Client: The target is a ChrR-like cupin domain-containing protein from Pedobacter ginsenosidimutans. Its site mixes charged and oily side chains along strands and loops, so a nanobody must cover the oily parts without leaving polar groups unpaired. These are the sequences, numbered sequentially along each chain.

Target: MKYQHIKPEDFIWMESEIGIQTARFSDFGVIMSVVRGKKGTTSKSHSHSEGSYIFIVSGKVKIDEFILEPGTAGACRPGAGHYQQTFLEDSEYIVCRSAKDSITLEEV

Starting nanobody: DVQLQESGGGSVQAGGSLTLSCTASGLDLRLYDVGWYRQAPGKERELIATITDPDFTWYKDSVQGRFIITRDNTGDNTKSTVTLQMNRLKPEDTAVYYCNTADQFRRRHTWGQGTRVTVSS

Modelled complex:
Amino acid sequence: MKYQHIKPEDFIWMESEIGIQTARFSDFGVIMSVVRGKKGTTSKSHSHSEGSYIFIVSGKVKIDEFILEPGTAGACRPGAGHYQQTFLEDSEYIVCRSAKDSITLEEV
Amino acid sequence: DVQLQESGGGSVQAGGSLTLSCTASGLDLRLYDVGWYRQAPGKERELIATITDPDFTWYKDSVQGRFIITRDNTGDNTKSTVTLQMNRLKPEDTAVYYCNTADQFRRRHTWGQGTRVTVSS
Repeated sequence: MKYQHIKPEDFIWMESEIGIQTARFSDFGVIMSVVRGKKGTTSKSHSHSEGSYIFIVSGKVKIDEFILEPGTAGACRPGAGHYQQTFLEDSEYIVCRSAKDSITLEEV
Repeated sequence: DVQLQESGGGSVQAGGSLTLSCTASGLDLRLYDVGWYRQAPGKERELIATITDPDFTWYKDSVQGRFIITRDNTGDNTKSTVTLQMNRLKPEDTAVYYCNTADQFRRRHTWGQGTRVTVSS
């Protein structure tokens, strides 16, 4: 399979929480989600997910006591407890993590 | 290839409850965002509930507090299931219910065939 791309206007977005949508990329053994949220939105946190990396594309996002601006990268270690995030502005960020299981995708 | 199957629909009196299930062949539902949609007669299909990564949930106002979406994230991924518990059902909940996943490159939207829910007054 050769290189592929898709532009943001063609993303499929799904509601994730009130005021928050995600565009999820799940194939190829990597999970990447583009997350966008409206100013004033607070995300509920019940996550016990695998370790992840986050990158702030635009806006301003508060995670617990930390305020993250564009260009900021963060990480959440596997088994980390619950955390809360608030969109201080209309914001977009990327979160990446590995799939839990081995890659089973076949070329199509 | 990839198929989604809804089950659990049926007829119930107003105030009753039903549990819908969505199962998949050809993909692991734990790795995808899953949405429940419904389509009432003469209306467009509407998104009513989602479960996303890790297990964040969203509900349309008309069902919030009455519907609960959950995902089985345990065990072997060949049997992953997403459920929609529907409580305090109203006649306006009458519709065909569909589960859906999306992928940006391989499969844009994957739909099940739907399961009918009828709520009589």

Consultant: All structures and effects here are computed, not measured in an experiment.

Client: What about Thr50→Val and Pro54→Leu in CDR2?

Consultant: Predicted binding is weaker. Valine still touches the target's Met14 but has no hydroxyl to bond with the Glu15 backbone. Leu54 adds only glancing contacts, and the pose shifts. The starting design remains the lead.

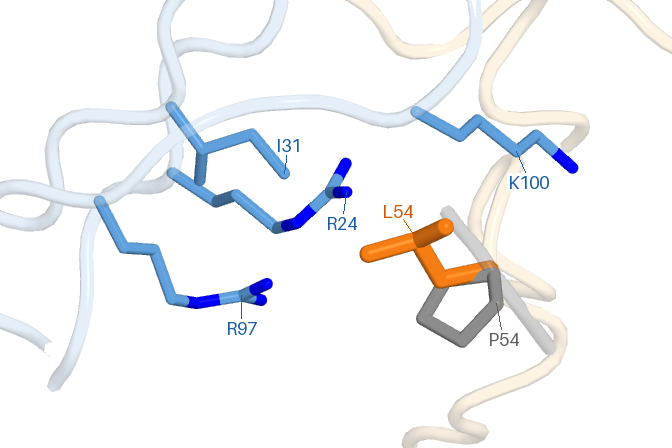
Pro54→Leu near target Arg24, Ile31 and Arg97, with the old binder overlaid on the new pose (old side chain gray, new orange, target blue). Dashes in these pictures mark polar contacts in a single prediction; the text follows the consensus of the predictions, so the two can differ.

Client: And Asp33→Asn in CDR1, Phe56→Tyr in CDR2 and Phe105→Leu in CDR3?

Consultant: This step is predicted to stabilize the complex and becomes the current lead. Asn33 gives up a salt bridge to the target's Arg24 but still hydrogen-bonds to Thr22. Tyr56 gains a bond to the target's Lys44 backbone. Leu105 stays against the target's Gln4 while trading His5, Ile6 and Phe25 for Asp27 and Phe28. No single mutation can take the credit.

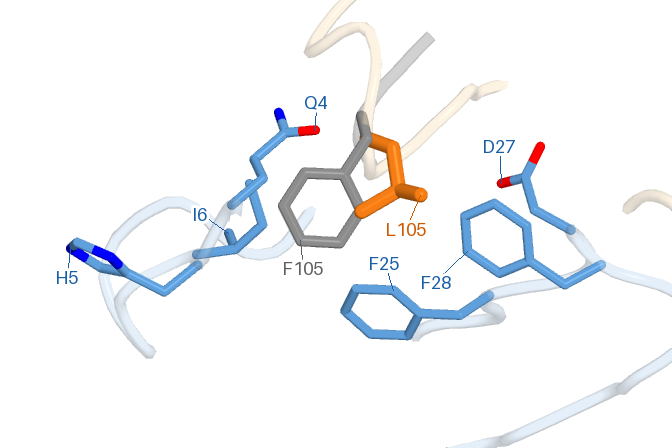
Phe105→Leu among target Gln4, Ile6, Phe25, Asp27 and Phe28.

Client: What if Leu31→Gly in CDR1 joins the reversions Asn33→Asp and Leu105→Phe?

Consultant: Predicted binding is much weaker, with no reliable pose to inspect. Leu31's backbone bonds to the target's Arg24 and Ser26, and glycine might loosen that loop, but the reversions could also contribute. The lead stands.

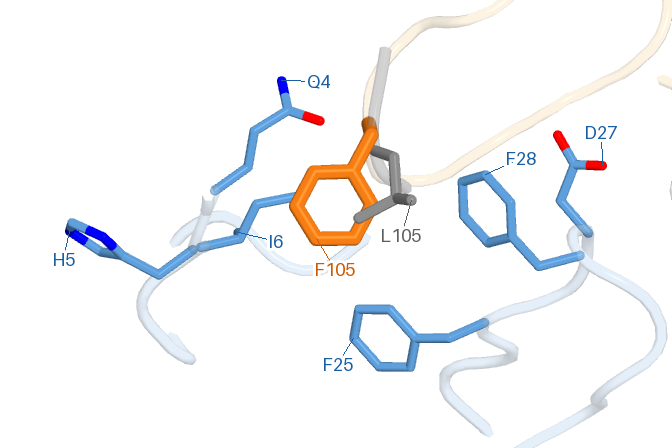
Leu105→Phe near target Gln4, Phe25 and Phe28.

Client: How about Gln104→Asn alone, in CDR3?

Consultant: It is predicted to boost binding and is carried forward. Both amides lie against the target's Ile12 and Phe25 and bond to the Ile12 backbone, but asparagine also engages the Arg24 backbone. One methylene fewer seems to place the amide better between them.

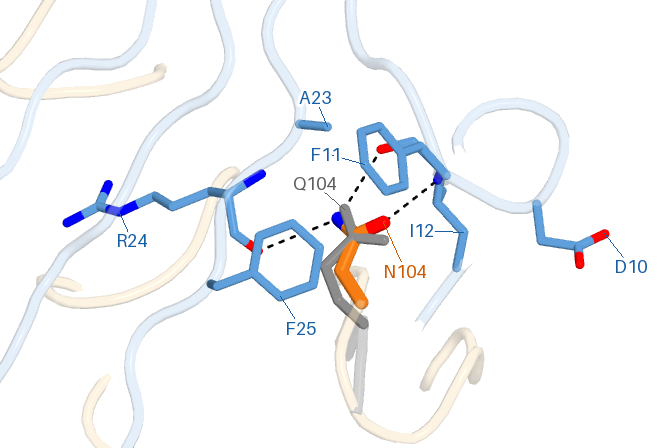
Gln104→Asn beside target Ile12, Arg24 and Phe25.

Client: And Val34→Leu in CDR1 with Arg106→Lys in CDR3?

Consultant: The predicted effect is negative, so both are dropped. Arg106 forms a salt bridge with the target's Asp27, while lysine, though equally charged, finds no lasting partner. Position 34 only grazes the target's Met14 either way, but neighboring Asn33 loses its bond to the target's Thr22.

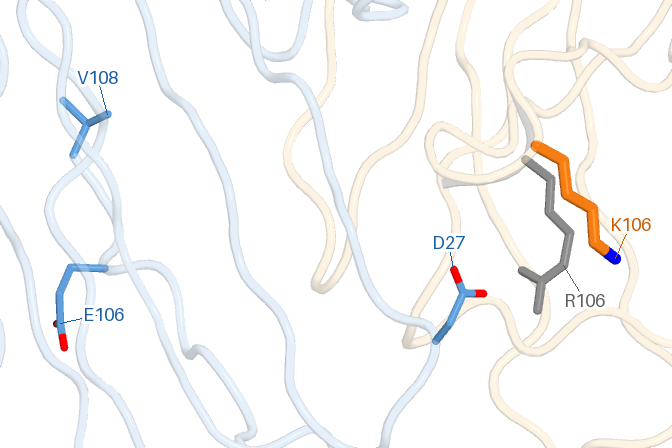
Arg106→Lys near target Asp27.

Client: What about Tyr56→Leu with Arg107→Gln in CDR3?

Consultant: This is expected to be a stronger binder and becomes the current lead. Leu56 still rests on the target's Glu17 and His46, without tyrosine's bond to the backbone. Gln107 keeps contact with the target's Ile6 and Asp10, exchanging a salt bridge for a hydrogen bond to the Asp10 backbone. These contacts don't clearly explain the gain.

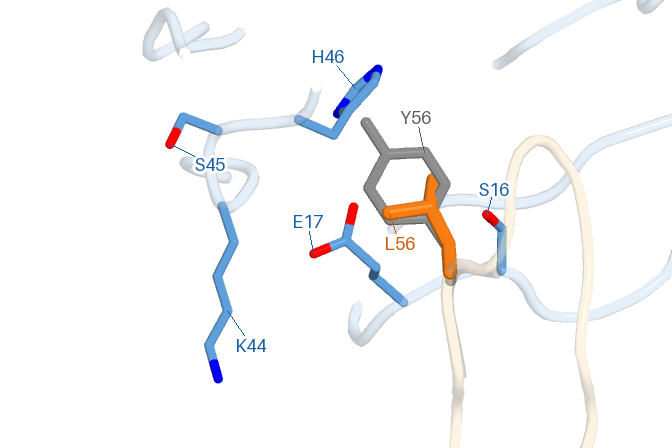
Tyr56→Leu beside target Glu17 and His46.

Client: Suppose we combine Asp53→Val and Pro54→Tyr in CDR2 with Asn104→Leu?

Consultant: That is predicted to destabilize the complex severely, and no dependable pose emerges. Valine cannot make Asp53's salt bridges to the target's Arg24 and Arg97, nor leucine Asn104's hydrogen bonds. Tyrosine also adds bulk where Pro54 meets the target's His46 and His48. None is kept.

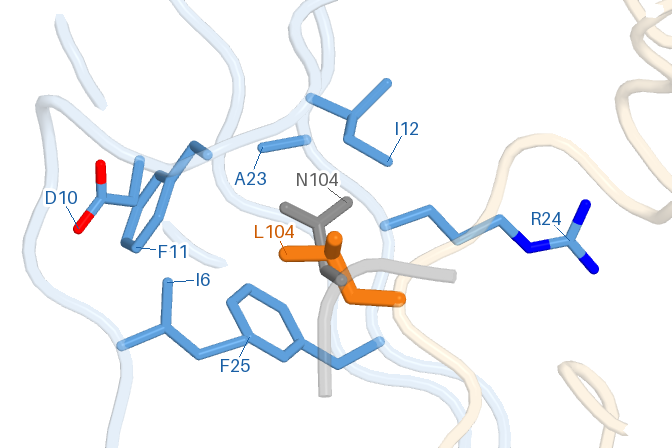
Asn104→Leu near target Ile12, Arg24 and Phe25.

Client: And Leu31→Val, Asp53→Glu and Arg106→Asn?

Consultant: Predicted binding is far weaker, so the lead stays. Val31 retains the backbone bonds. Glu53 still pairs with both target arginines but no longer lies snugly against Arg24, and Asn106 loses the bridge to the target's Asp27. Either loss may matter.

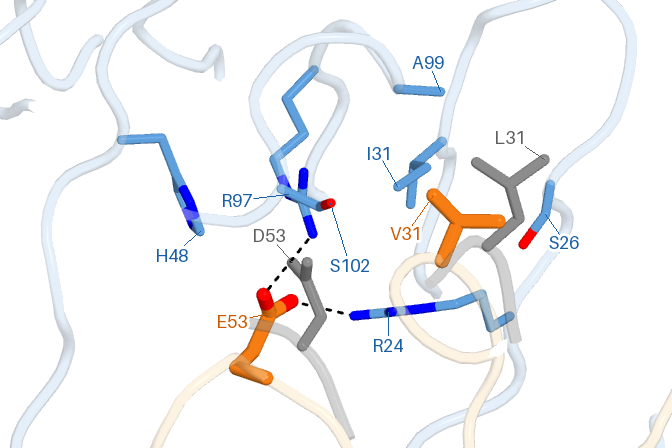
Leu31→Val and Asp53→Glu near target Arg24, Ser26 and Arg97.

Client: What do Pro54→Asp and Gln107→Lys do?

Consultant: They are predicted to diminish binding sharply and are rejected. Each gains a salt bridge, Asp54 to the target's Arg97 and Lys107 to its Asp10. But proline's histidine contacts and glutamine's backbone bond disappear, and Asn33 loses its hold on the target's Met14, Thr22 and Arg24. The new charge pairs apparently cannot compensate.

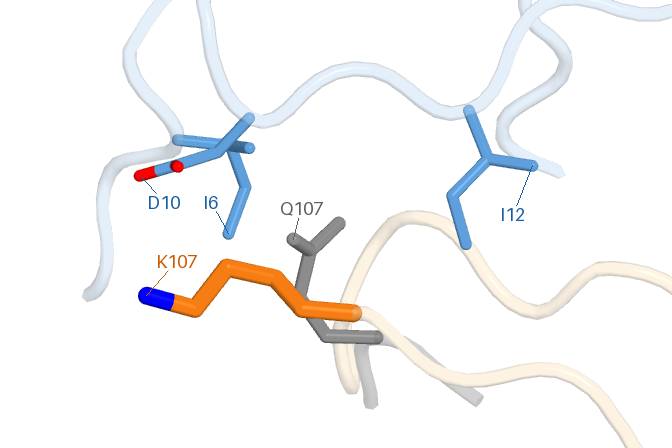
Gln107→Lys beside target Ile6 and Asp10.

Client: How about Thr57→Ser in CDR2 with Asn104→Thr?

Consultant: This is expected to be a weaker binder, leaving the lead unchanged. Position 57 hardly meets the target either way. Thr104 bonds to the target's Arg24 backbone but lets go of Ile12, while Gln107 leaves the target's Asp10. A single hydroxyl probably cannot span both backbone sites.

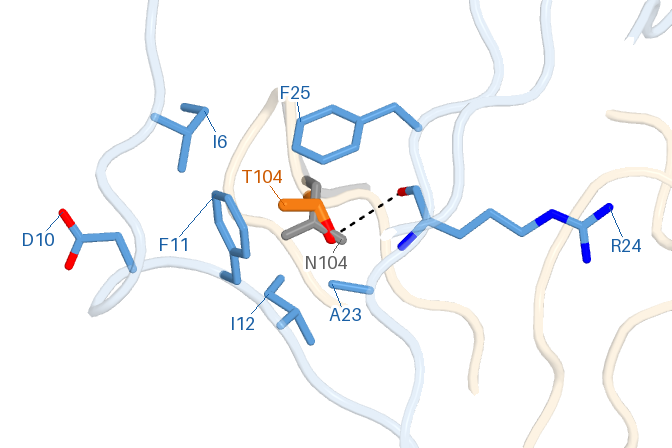
Asn104→Thr near target Phe11, Ile12, Arg24 and Phe25.

Client: And Asn104→Leu, Gln107→Phe and Arg108→Asn, all in CDR3?

Consultant: The predicted effect is strongly negative, and all are discarded. None of the new side chains holds a consistent target contact. Arg108 only brushed the target's Ile12, so the likelier cost is losing two amides that bonded to the target's backbone at Asp10, Ile12 and Arg24.

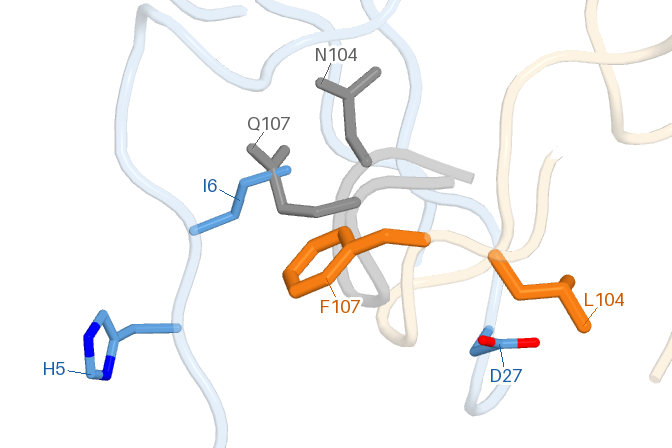
Asn104→Leu and Gln107→Phe with target His5, Ile6 and Asp27, the old binder overlaid on the new pose.

Client: What about Val34→Asp and Leu105→Glu?

Consultant: The pair is predicted to destabilize the complex, so the lead holds. Glu105 bonds to the target's backbone at Ser26 and Asp27, but leaves Gln4 and Phe28 and brings its negative charge close to Asp27's. Asp34 remains marginal to the interface and may put a charge into the nanobody's own core.

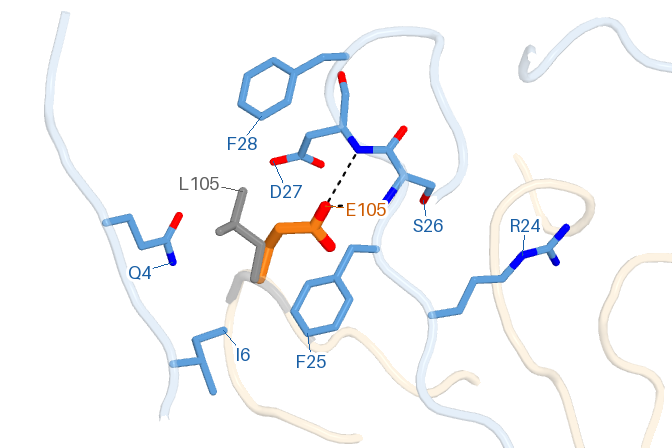
Leu105→Glu near target Phe25, Ser26 and Asp27.

Client: And Tyr32→Phe and Asn33→Gln in CDR1, with Leu105→Arg?

Consultant: Predicted binding is essentially unchanged, and the lead is retained. Position 32 stays peripheral, and Gln33 now bonds to the target's Thr22 through its backbone. Arg105 keeps the target's Phe28, bonds to Gln4 and pairs with Asp27. Meanwhile Leu31 loses its bond to the target's Arg24, so gains and losses may cancel.

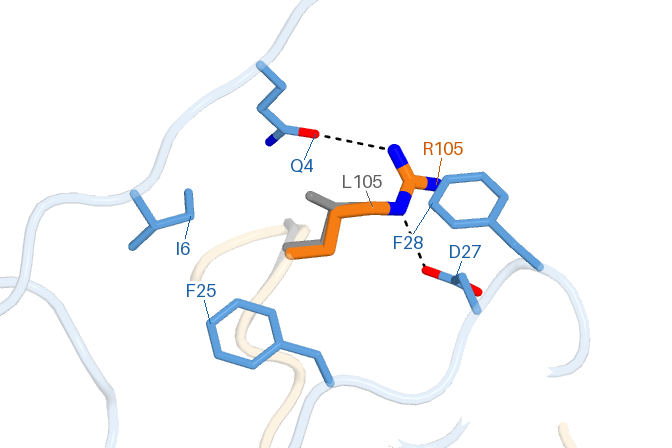
Leu105→Arg beside target Gln4, Asp27 and Phe28.

Client: How about Leu31→Gly, Asp53→Ala and Leu105→Ile?

Consultant: This is expected to be a much weaker binder and is set aside. Gly31 preserves the backbone bonds, and Ile105 still covers the target's Asp27 and Phe28. Ala53 loses both salt bridges, making it the main suspect.

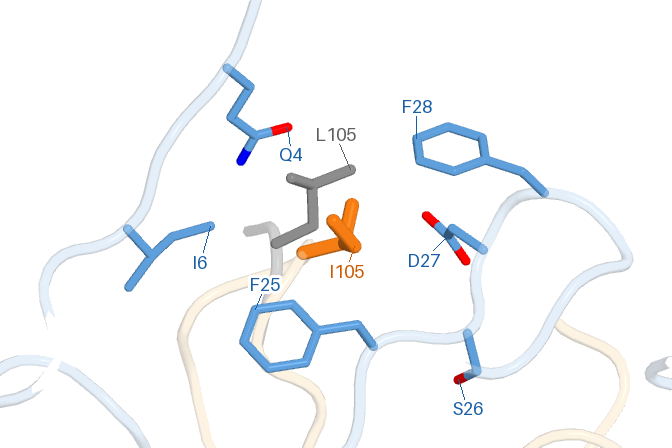
Leu105→Ile near target Phe25, Asp27 and Phe28.

Client: And Asp53→Gly, Pro54→Leu and Asn104→Gln?

Consultant: Predicted binding is again far weaker, and the lead stays. Gly53 cannot pair with the target's arginines, Leu54 leaves the target's histidines for Arg97, and Gln104 misses the target's Arg24 backbone. That arginine thus loses partners in two loops.

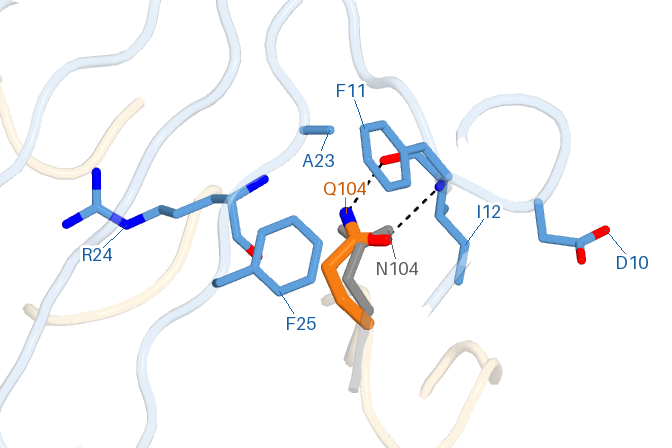
Asn104→Gln beside target Ile12, Arg24 and Phe25.

Client: What about Gly35→Ser in CDR1, Leu105→Ile and Arg106→Ser?

Consultant: They are predicted to diminish binding greatly. Ser106 forfeits the bridge to the target's Asp27, and Ile105 moves off Asp27 and Phe28 onto Phe25. Ser35 only skims the target's Met14, yet Asn33 and Thr50 lose their hydrogen bonds to the target. None is adopted.

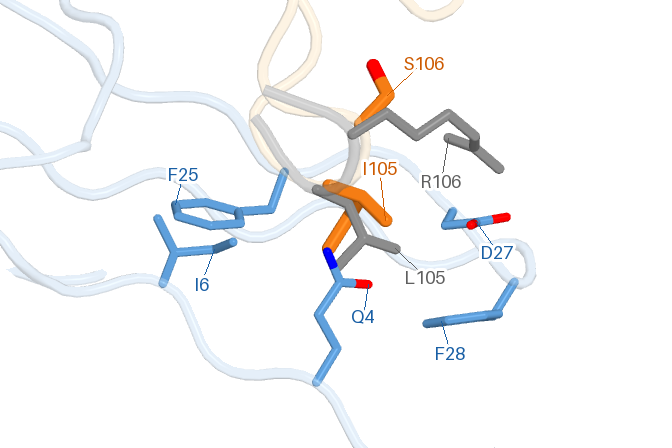
Leu105→Ile and Arg106→Ser near target Phe25, Asp27 and Phe28.

Client: Which design comes out best?

Consultant: The current lead, which differs from the start by Asp33→Asn, Phe56→Leu, Gln104→Asn, Phe105→Leu and Arg107→Gln. Its predicted binding is much stronger, with a confidently modelled interface.

Final nanobody: DVQLQESGGGSVQAGGSLTLSCTASGLDLRLYNVGWYRQAPGKERELIATITDPDLTWYKDSVQGRFIITRDNTGDNTKSTVTLQMNRLKPEDTAVYYCNTADNLRQRHTWGQGTRVTVSS

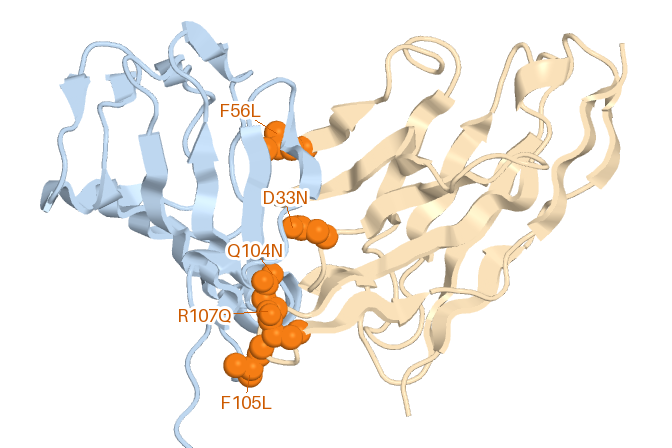
The final complex, with the target pale blue, the binder pale orange and side chains that differ from the start as orange spheres.

Client: So what does this target want from a binder?

Consultant: The predictions favor aspartate at binder position 53, facing the target's Arg24 and Arg97, and arginine at 106, facing its Asp27. They favor polar groups that reach the target's backbone: Asn104 to Ile12 and Arg24, Gln107 to Asp10, and Thr50 to Glu15. The binder's Asn33 and the backbone of Leu31 add hydrogen bonds, while Pro54, Leu56, Trp58 and Leu105 supply packing, though arginine may be tolerated at 105.

They disfavor replacing Asp53 or Arg106, even with the same charge, putting oily residues at 104, or placing an acid at 105. Extra salt bridges seem a poor trade for existing packing and hydrogen bonds. Only Gln104→Asn is tested alone, so the other preferences are inferred from combinations.